Nanobody design against a Corynebacterium NAD(+) diphosphatase

The target was the NAD(+) diphosphatase of Corynebacterium argentoratense, possibly a single domain of it, and the binder was a 112-residue nanobody.

Target sequence: MDADPQETYPRIDPAIIVAVRNKDTLLMARNAQRPGFFSLIAGYVSVEETIEDTVARELMEETGLRCHNVQYWGSQPWRNNTLMLGFFADSDGVVVGEPDGELEEIRWMTRHDIEALGKEQLPNPASIARRMINEWIHDQPRRP

Starting nanobody, numbered sequentially rather than by antibody convention: EVQLVESGGGLVQAGGSLRLSCVASGITGDLDDVAWYRQPPGNERDWVATILPALPYYADSVKGRFTVSRDNAKNTLYLQMNSLEPEDTATYYCWDDDRGIWGQGTLVTVSS

The predicted pose of the binder on its target:
Amino acid sequence: MDADPQETYPRIDPAIIVAVRNKDTLLMARNAQRPGFFSLIAGYVSVEETIEDTVARELMEETGLRCHNVQYWGSQPWRNNTLMLGFFADSDGVVVGEPDGELEEIRWMTRHDIEALGKEQLPNPASIARRMINEWIHDQPRRP
Amino acid sequence: EVQLVESGGGLVQAGGSLRLSCVASGITGDLDDVAWYRQPPGNERDWVATILPALPYYADSVKGRFTVSRDNAKNTLYLQMNSLEPEDTATYYCWDDDRGIWGQGTLVTVSS
């Protein structure tokens, strides 16, 4: 009677990655483990946390910044059964908290600043991080 | 220490095929963020293909002709190149994004 085969489901760990805008700049972050390499703010969703709250929490913890206008962009499967969830957000750039020290450097970069980085200083072109950076770069041209 | 070694390059006529290999040694874990780039003579290195972690991604110039694949049991990344054109002539490199290292390169020459 109860001979149905038992189903198993893979465990998928959600993580957010957020491209944060302030005027004509994008927030870029460098991890101490890889000098000169810049990417976006990312972190795992915590127990009983929404992905939207994760964006705000990770940004505050790593940079001390608040954000608003958080908008889902897209997703990408990642290693170790991770699902990366990409967002754009805005910030006024005012540091109101103490960063947790995970990041060695954060910088507000213009499109020119990012375009001046070498290929080894940016994420792989196929990564969600790079695709989000490229979308922001090409979304609106810089005005004089 | 981690090393990436490309092989499989050579001379091939236009329309032909080649299969490149990139073998990683000294790694801990899988080859999850490894990509193919190429450097045509006298030009900058250009991205060709990436597999992340199971999904392939391609530059527009190679879509439909090249196939990237990976065998984690052998720590090897592959690039199957079909319908080769003279414009595909380049030194092909693999790049490990997590570790920030390049391989030595393997030369592919496509004659008309």

The target's site comprised a strand from Q76 to R79, a loop around N124, and neighbouring R34 and E120. Initially, the binder's CDR2 lay across the strand and loop, aspartates from CDR1 and CDR3 met the two arginines, and tryptophans touched the target's E120 and P125. Nothing here was measured: all structures and binding effects are computational predictions.

1. Bearing D33N and D97E, the binder was predicted to bind more strongly than the start. In CDR1, residue 33 traded a salt bridge with target R79 for a hydrogen bond to N124. In CDR3, residue 97 lost its salt bridge to target R34 but kept the backbone hydrogen bond, and the longer glutamate reached F37 and P123 and hydrogen-bonded to N124. Better anchoring of that loop may explain the gain, though neither replacement was tested alone. This design became the current lead.

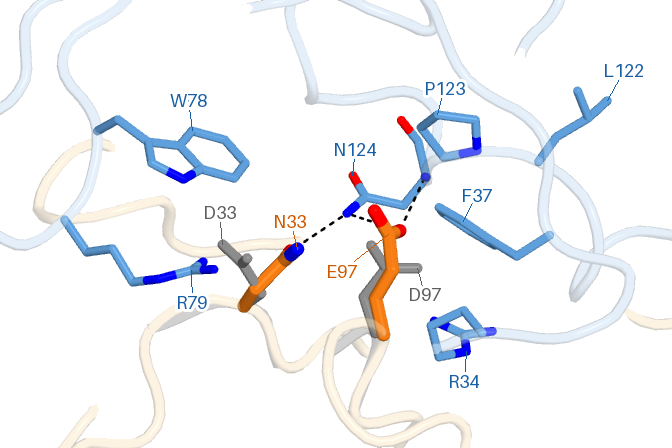
D97E and D33N near target R34, R79 and N124, with old side chains gray, new ones orange and target residues blue. Dashes in these pictures mark polar contacts in a single prediction; only those that persist from model to model count as bonds in the text.

2. Pairing Y57E in CDR2 with R99N in CDR3 greatly improved predicted affinity, and both were carried forward. Residue 57 still rested against target A126, while residue 99, previously without a steady contact, now grazed R79. Binder D32 gained a backbone hydrogen bond to target R79, and binder Y37 met N124. Adding an acid and removing a base plausibly suited this arginine-rich surface.

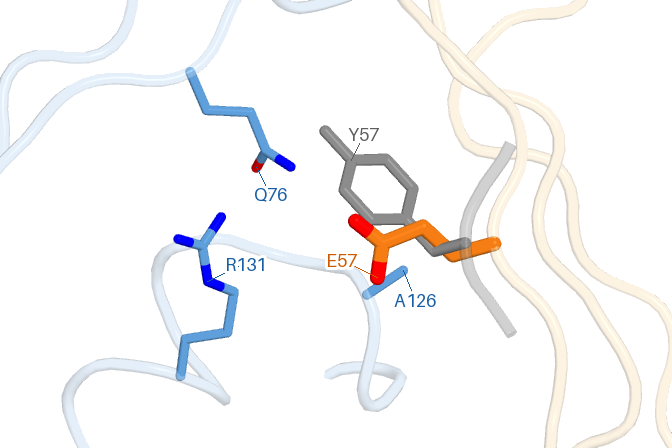
Y57E beside target Q76, A126 and R131.

3. When introduced together, T28N and E97N impaired predicted binding relative to the current lead. CDR1 residue 28 lost its faint contact with target R79 and N80. The shorter, neutral N97 made a backbone hydrogen bond to target R34 but no longer reached F37, P123 or N124, which seems the likelier cost.

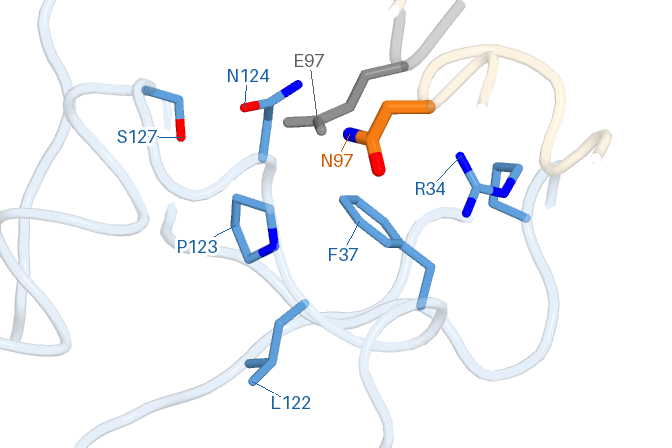
E97N near target R34, F37, P123 and N124.

4. The form with D32Y and T50N was predicted to grip the target far less tightly. In CDR1, tyrosine lost the aspartate's hold on target R79. In CDR2, asparagine stayed against target A126 but gave up threonine's hydrogen bond and packing with N124. Both the strand and the loop thus lost a partner.

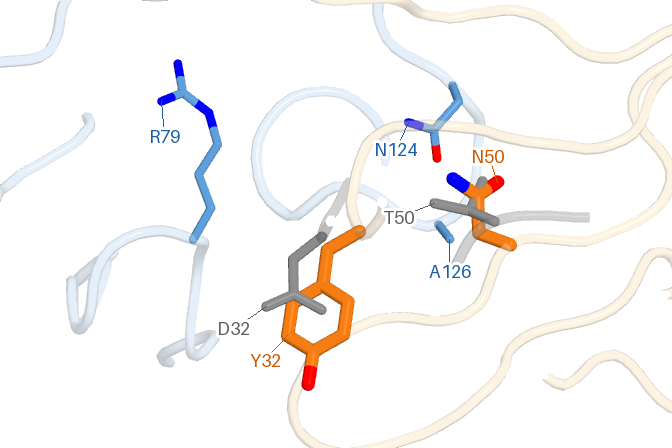
T50N and D32Y with target R79, N124 and A126.

5. With P53I in CDR2 and D96L in CDR3, the binder was expected to bind less strongly. Isoleucine kept proline's contacts with target P77 and W78 and added R79. Leucine could not maintain the aspartate's salt bridge to target R79 and found no steady partner.

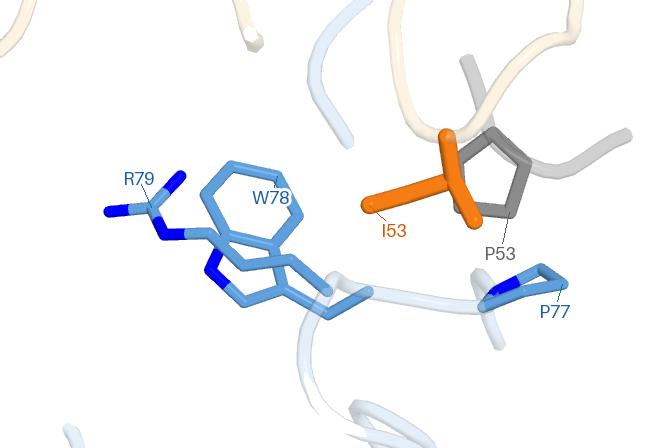
P53I against target P77, W78 and R79.

6. P53I alone greatly weakened predicted affinity. Isoleucine touched target W78 and R79 but left P77, and binder D32 again lost its backbone hydrogen bond to R79. Proline's compact, rigid ring probably held CDR2 in a shape fitting the strand. Since the preceding pair fared less badly, its loss could not be pinned on D96L.

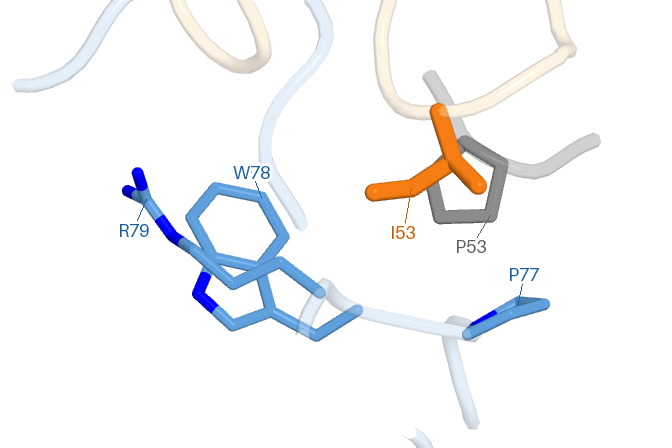
The single replacement P53I beside target P77, W78 and R79.

7. Introduced into CDR1, V34I improved predicted binding and joined the current lead. Valine and isoleucine both only brushed target R79, so the contacts did not explain the gain. The extra methyl group may have improved packing within the nanobody.

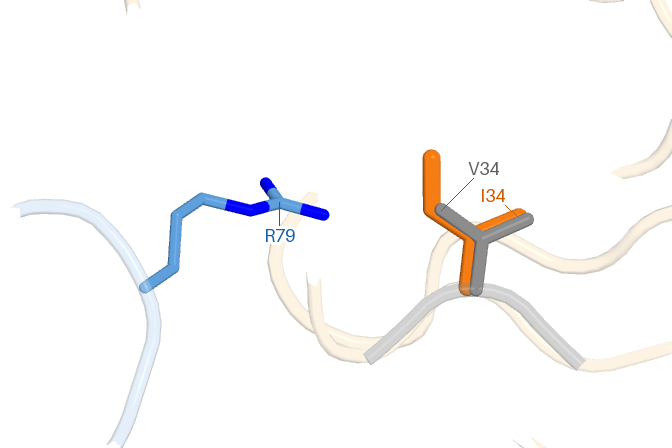
V34I near target R79.

8. The T50N form had a much weaker predicted grip. Asparagine retained a hydrogen bond to target N124 and contact with A126, but lost the packing against N124, while binder E97 lost its backbone hydrogen bond to target R34. Hydrogen bonding alone seemed insufficient here, with threonine's branched shape also mattering. This replacement could have accounted for the loss in design 4.

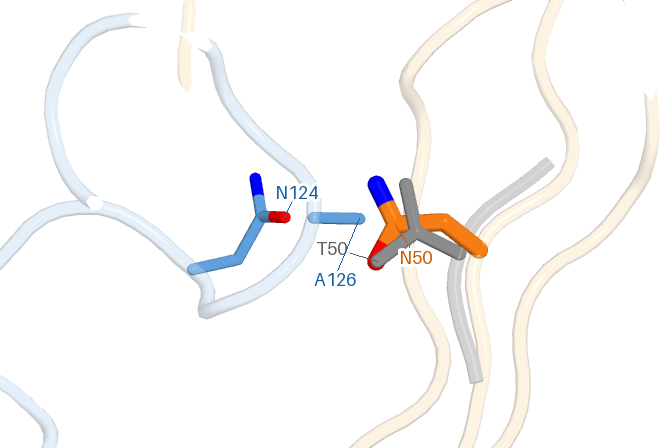
T50N beside target N124 and A126.

9. Bearing G100Q in CDR3, the binder was predicted to bind less strongly. Glycine had scarcely reached target R34, whereas glutamine lay against both R34 and F37. However, binder W95 lost target F37, and binder E97 lost its backbone hydrogen bond to R34. The new side chain apparently gained contacts at its neighbours' expense.

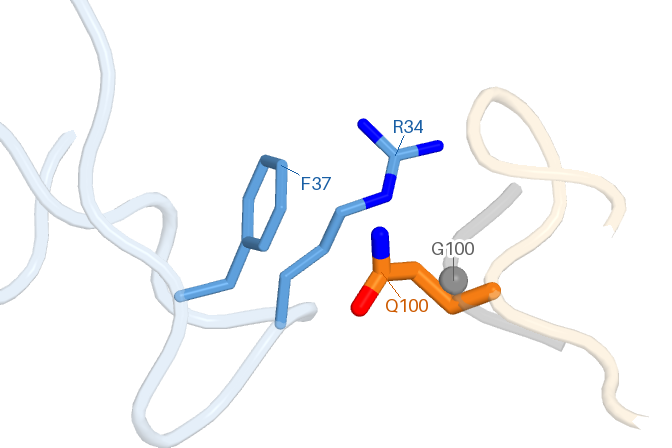
G100Q near target R34 and F37.

10. Combining P53V and E97Q sharply lowered predicted affinity. Valine kept target W78 but lost P77. Glutamine still reached target F37, P123 and N124, but its hydrogen bonds went only to the backbone of L122 and N124, and the one to R34 disappeared. Given design 6, losing proline might have sufficed, leaving the value of residue 97's charge uncertain.

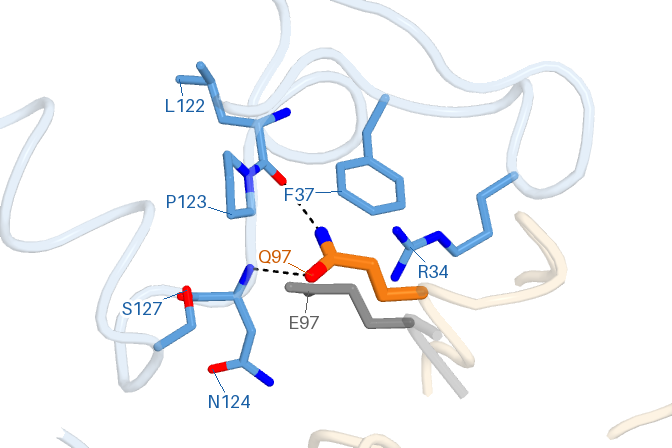
E97Q among target R34, F37, L122, P123 and N124.

11. When introduced together, D32Y and D96E impaired modelled binding. Tyrosine touched target R79 without the aspartate's backbone hydrogen bond, while E96 preserved the salt bridge to R79. Binder N33 also lost its hydrogen bond to target N124, and binder D98 its bond to W78. Either the bulky ring or the longer acid could have disturbed this cluster.

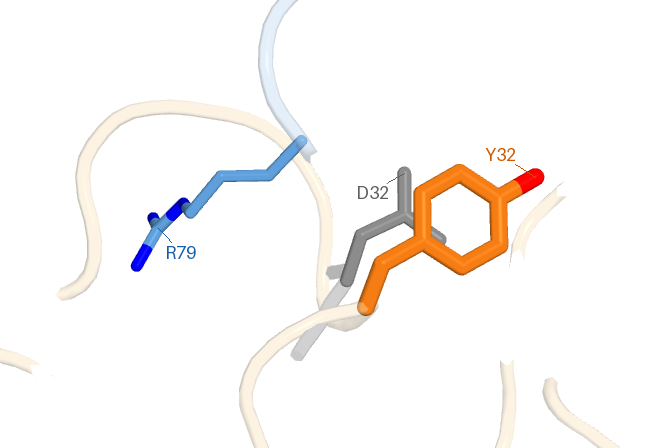
D32Y beside target R79.

12. The form carrying D32N and L52I was predicted to grip less tightly. Asparagine kept both of the aspartate's contacts with target R79. In CDR2, isoleucine settled against target Q76, where leucine had skimmed Q76, W78 and A126. The contacts offered no clear explanation, although lost charge near the arginine or altered branching beside the binder's proline could have contributed.

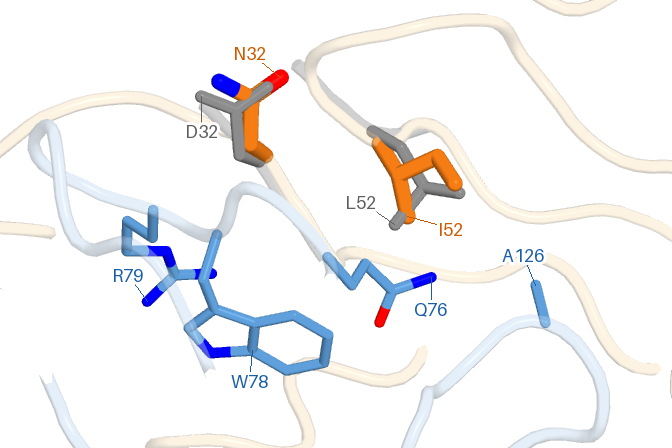
L52I and D32N with target Q76, W78, R79 and A126.

13. With E57Y and N99R, which reversed design 2, the binder was expected to bind far less strongly. Residue 57 stayed against target A126, and R99 merely grazed R34, where asparagine had brushed Q33, R34 and R79. Binder D32 lost its backbone hydrogen bond to target R79, and binder Y37 and T50 lost packing against N124. This supported the pair's importance without separating its members.

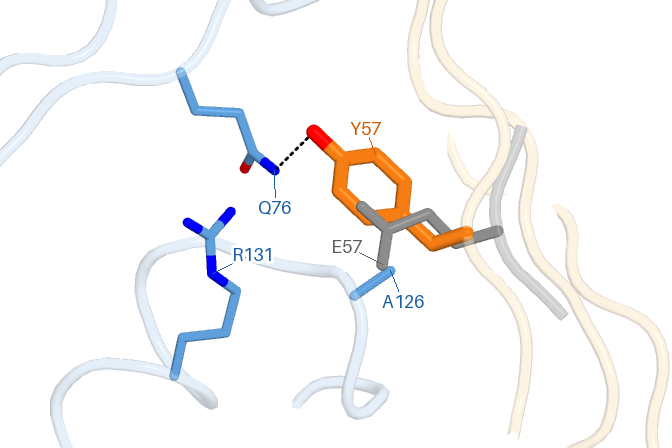
E57Y near target Q76, A126 and R131.

14. E57D left predicted affinity about the same, and the current lead kept glutamate. Both acids rested against target A126. Side-chain length seemed to matter little here, consistent with a general benefit from negative charge.

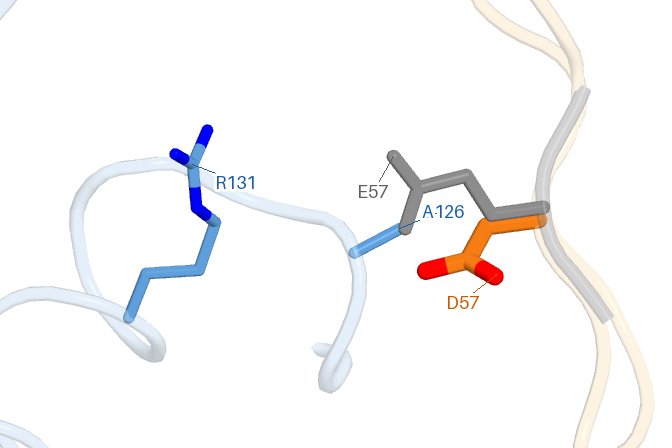
E57D beside target A126 and R131.

15. Introducing P53D and G100E severely impaired predicted binding. No reliable bound arrangement emerged, so new contacts could not be assigned. Proline had lain against target P77 and W78, a poor setting for a charge, and glycine had sat close to R34. Extra acids were evidently not welcome everywhere.

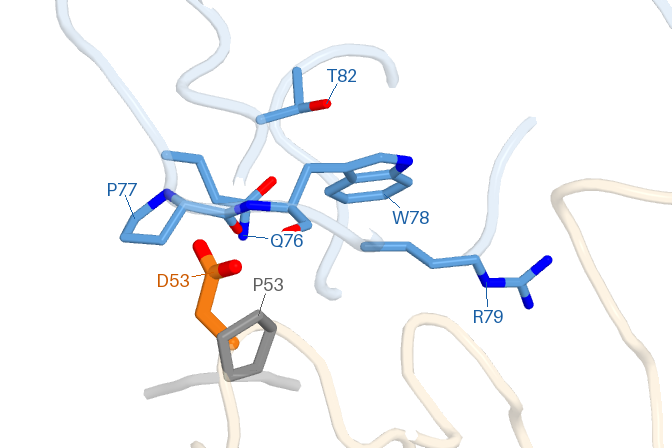
The P53D variant laid onto the earlier design's pose, near target P77, W78 and R79.

16. The form with N33F and G100R had a far weaker predicted grip. Phenylalanine spread from target W78 onto Q76 and P77 but could not keep asparagine's hydrogen bond to N124, and binder P53 lost W78. Unlike glycine, R100 pressed against target R34 and F37 and hydrogen-bonded to the E120 backbone. Crowding, or positive charge beside an arginine, may have outweighed these additions.

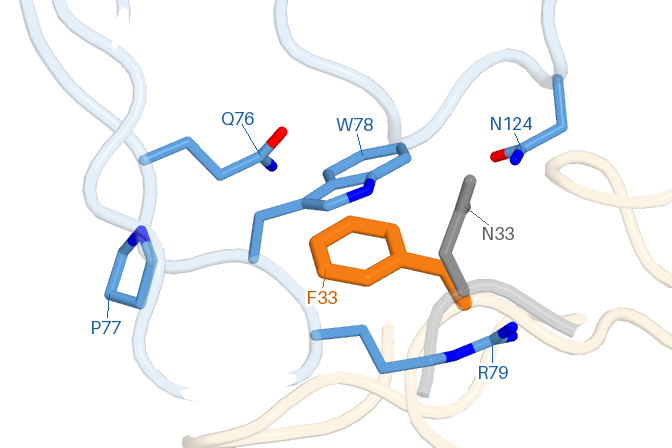
N33F with target Q76, P77, W78 and N124.

17. Bearing N33E and E57Y, the binder was predicted to bind much less strongly. E33 formed salt bridges with target R34 and R79 and a hydrogen bond to W78, but abandoned N124. Tyrosine, like glutamate, touched target A126. Binder D96 lost its salt bridge to R79 and binder D32 its backbone hydrogen bond, suggesting competition for that arginine, though E57Y may also have contributed.

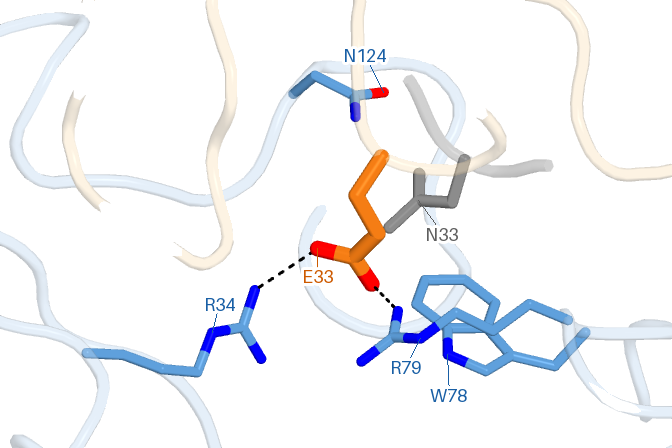
N33E among target R34, W78, R79 and N124.

The best design overall was design 7, carrying D33N, V34I, Y57E, D97E and R99N. Its predicted binding was far better than the start's, and its interface was modelled with confidence.

Final sequence: EVQLVESGGGLVQAGGSLRLSCVASGITGDLDNIAWYRQPPGNERDWVATILPALPEYADSVKGRFTVSRDNAKNTLYLQMNSLEPEDTATYYCWDEDNGIWGQGTLVTVSS

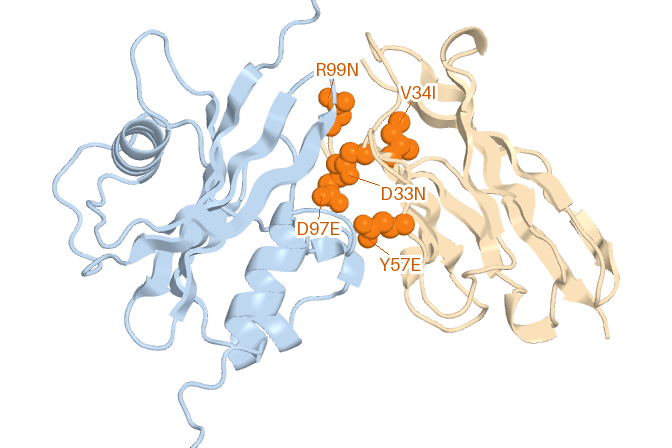
The final complex, with the target pale blue, the binder pale orange and side chains differing from the start as orange spheres.

The predictions favor a binder that holds the target's N124 loop and its P77 to R79 strand together. Target N124 was best served by hydrogen bonds from binder N33, T50 and a long acid at 97, with packing from T50 and Y37. Target P77 and W78 suited a proline at 53, and R79 was held by aspartates at 32, 96 and 98. Framework residues added salt bridges, from binder R45 to target E120 and binder D46 to target K119.

The models also favor isoleucine at binder position 34, glycine at 100, and either acid at 57 together with asparagine at 99. The clearest replacements to avoid are isoleucine at 53, asparagine at 50 and glutamine at 100, each unfavorable alone. Aromatics at 32 or 33 are suspect, though tested only in pairs. Added contacts, even salt bridges, generally brought no predicted benefit when existing ones were lost.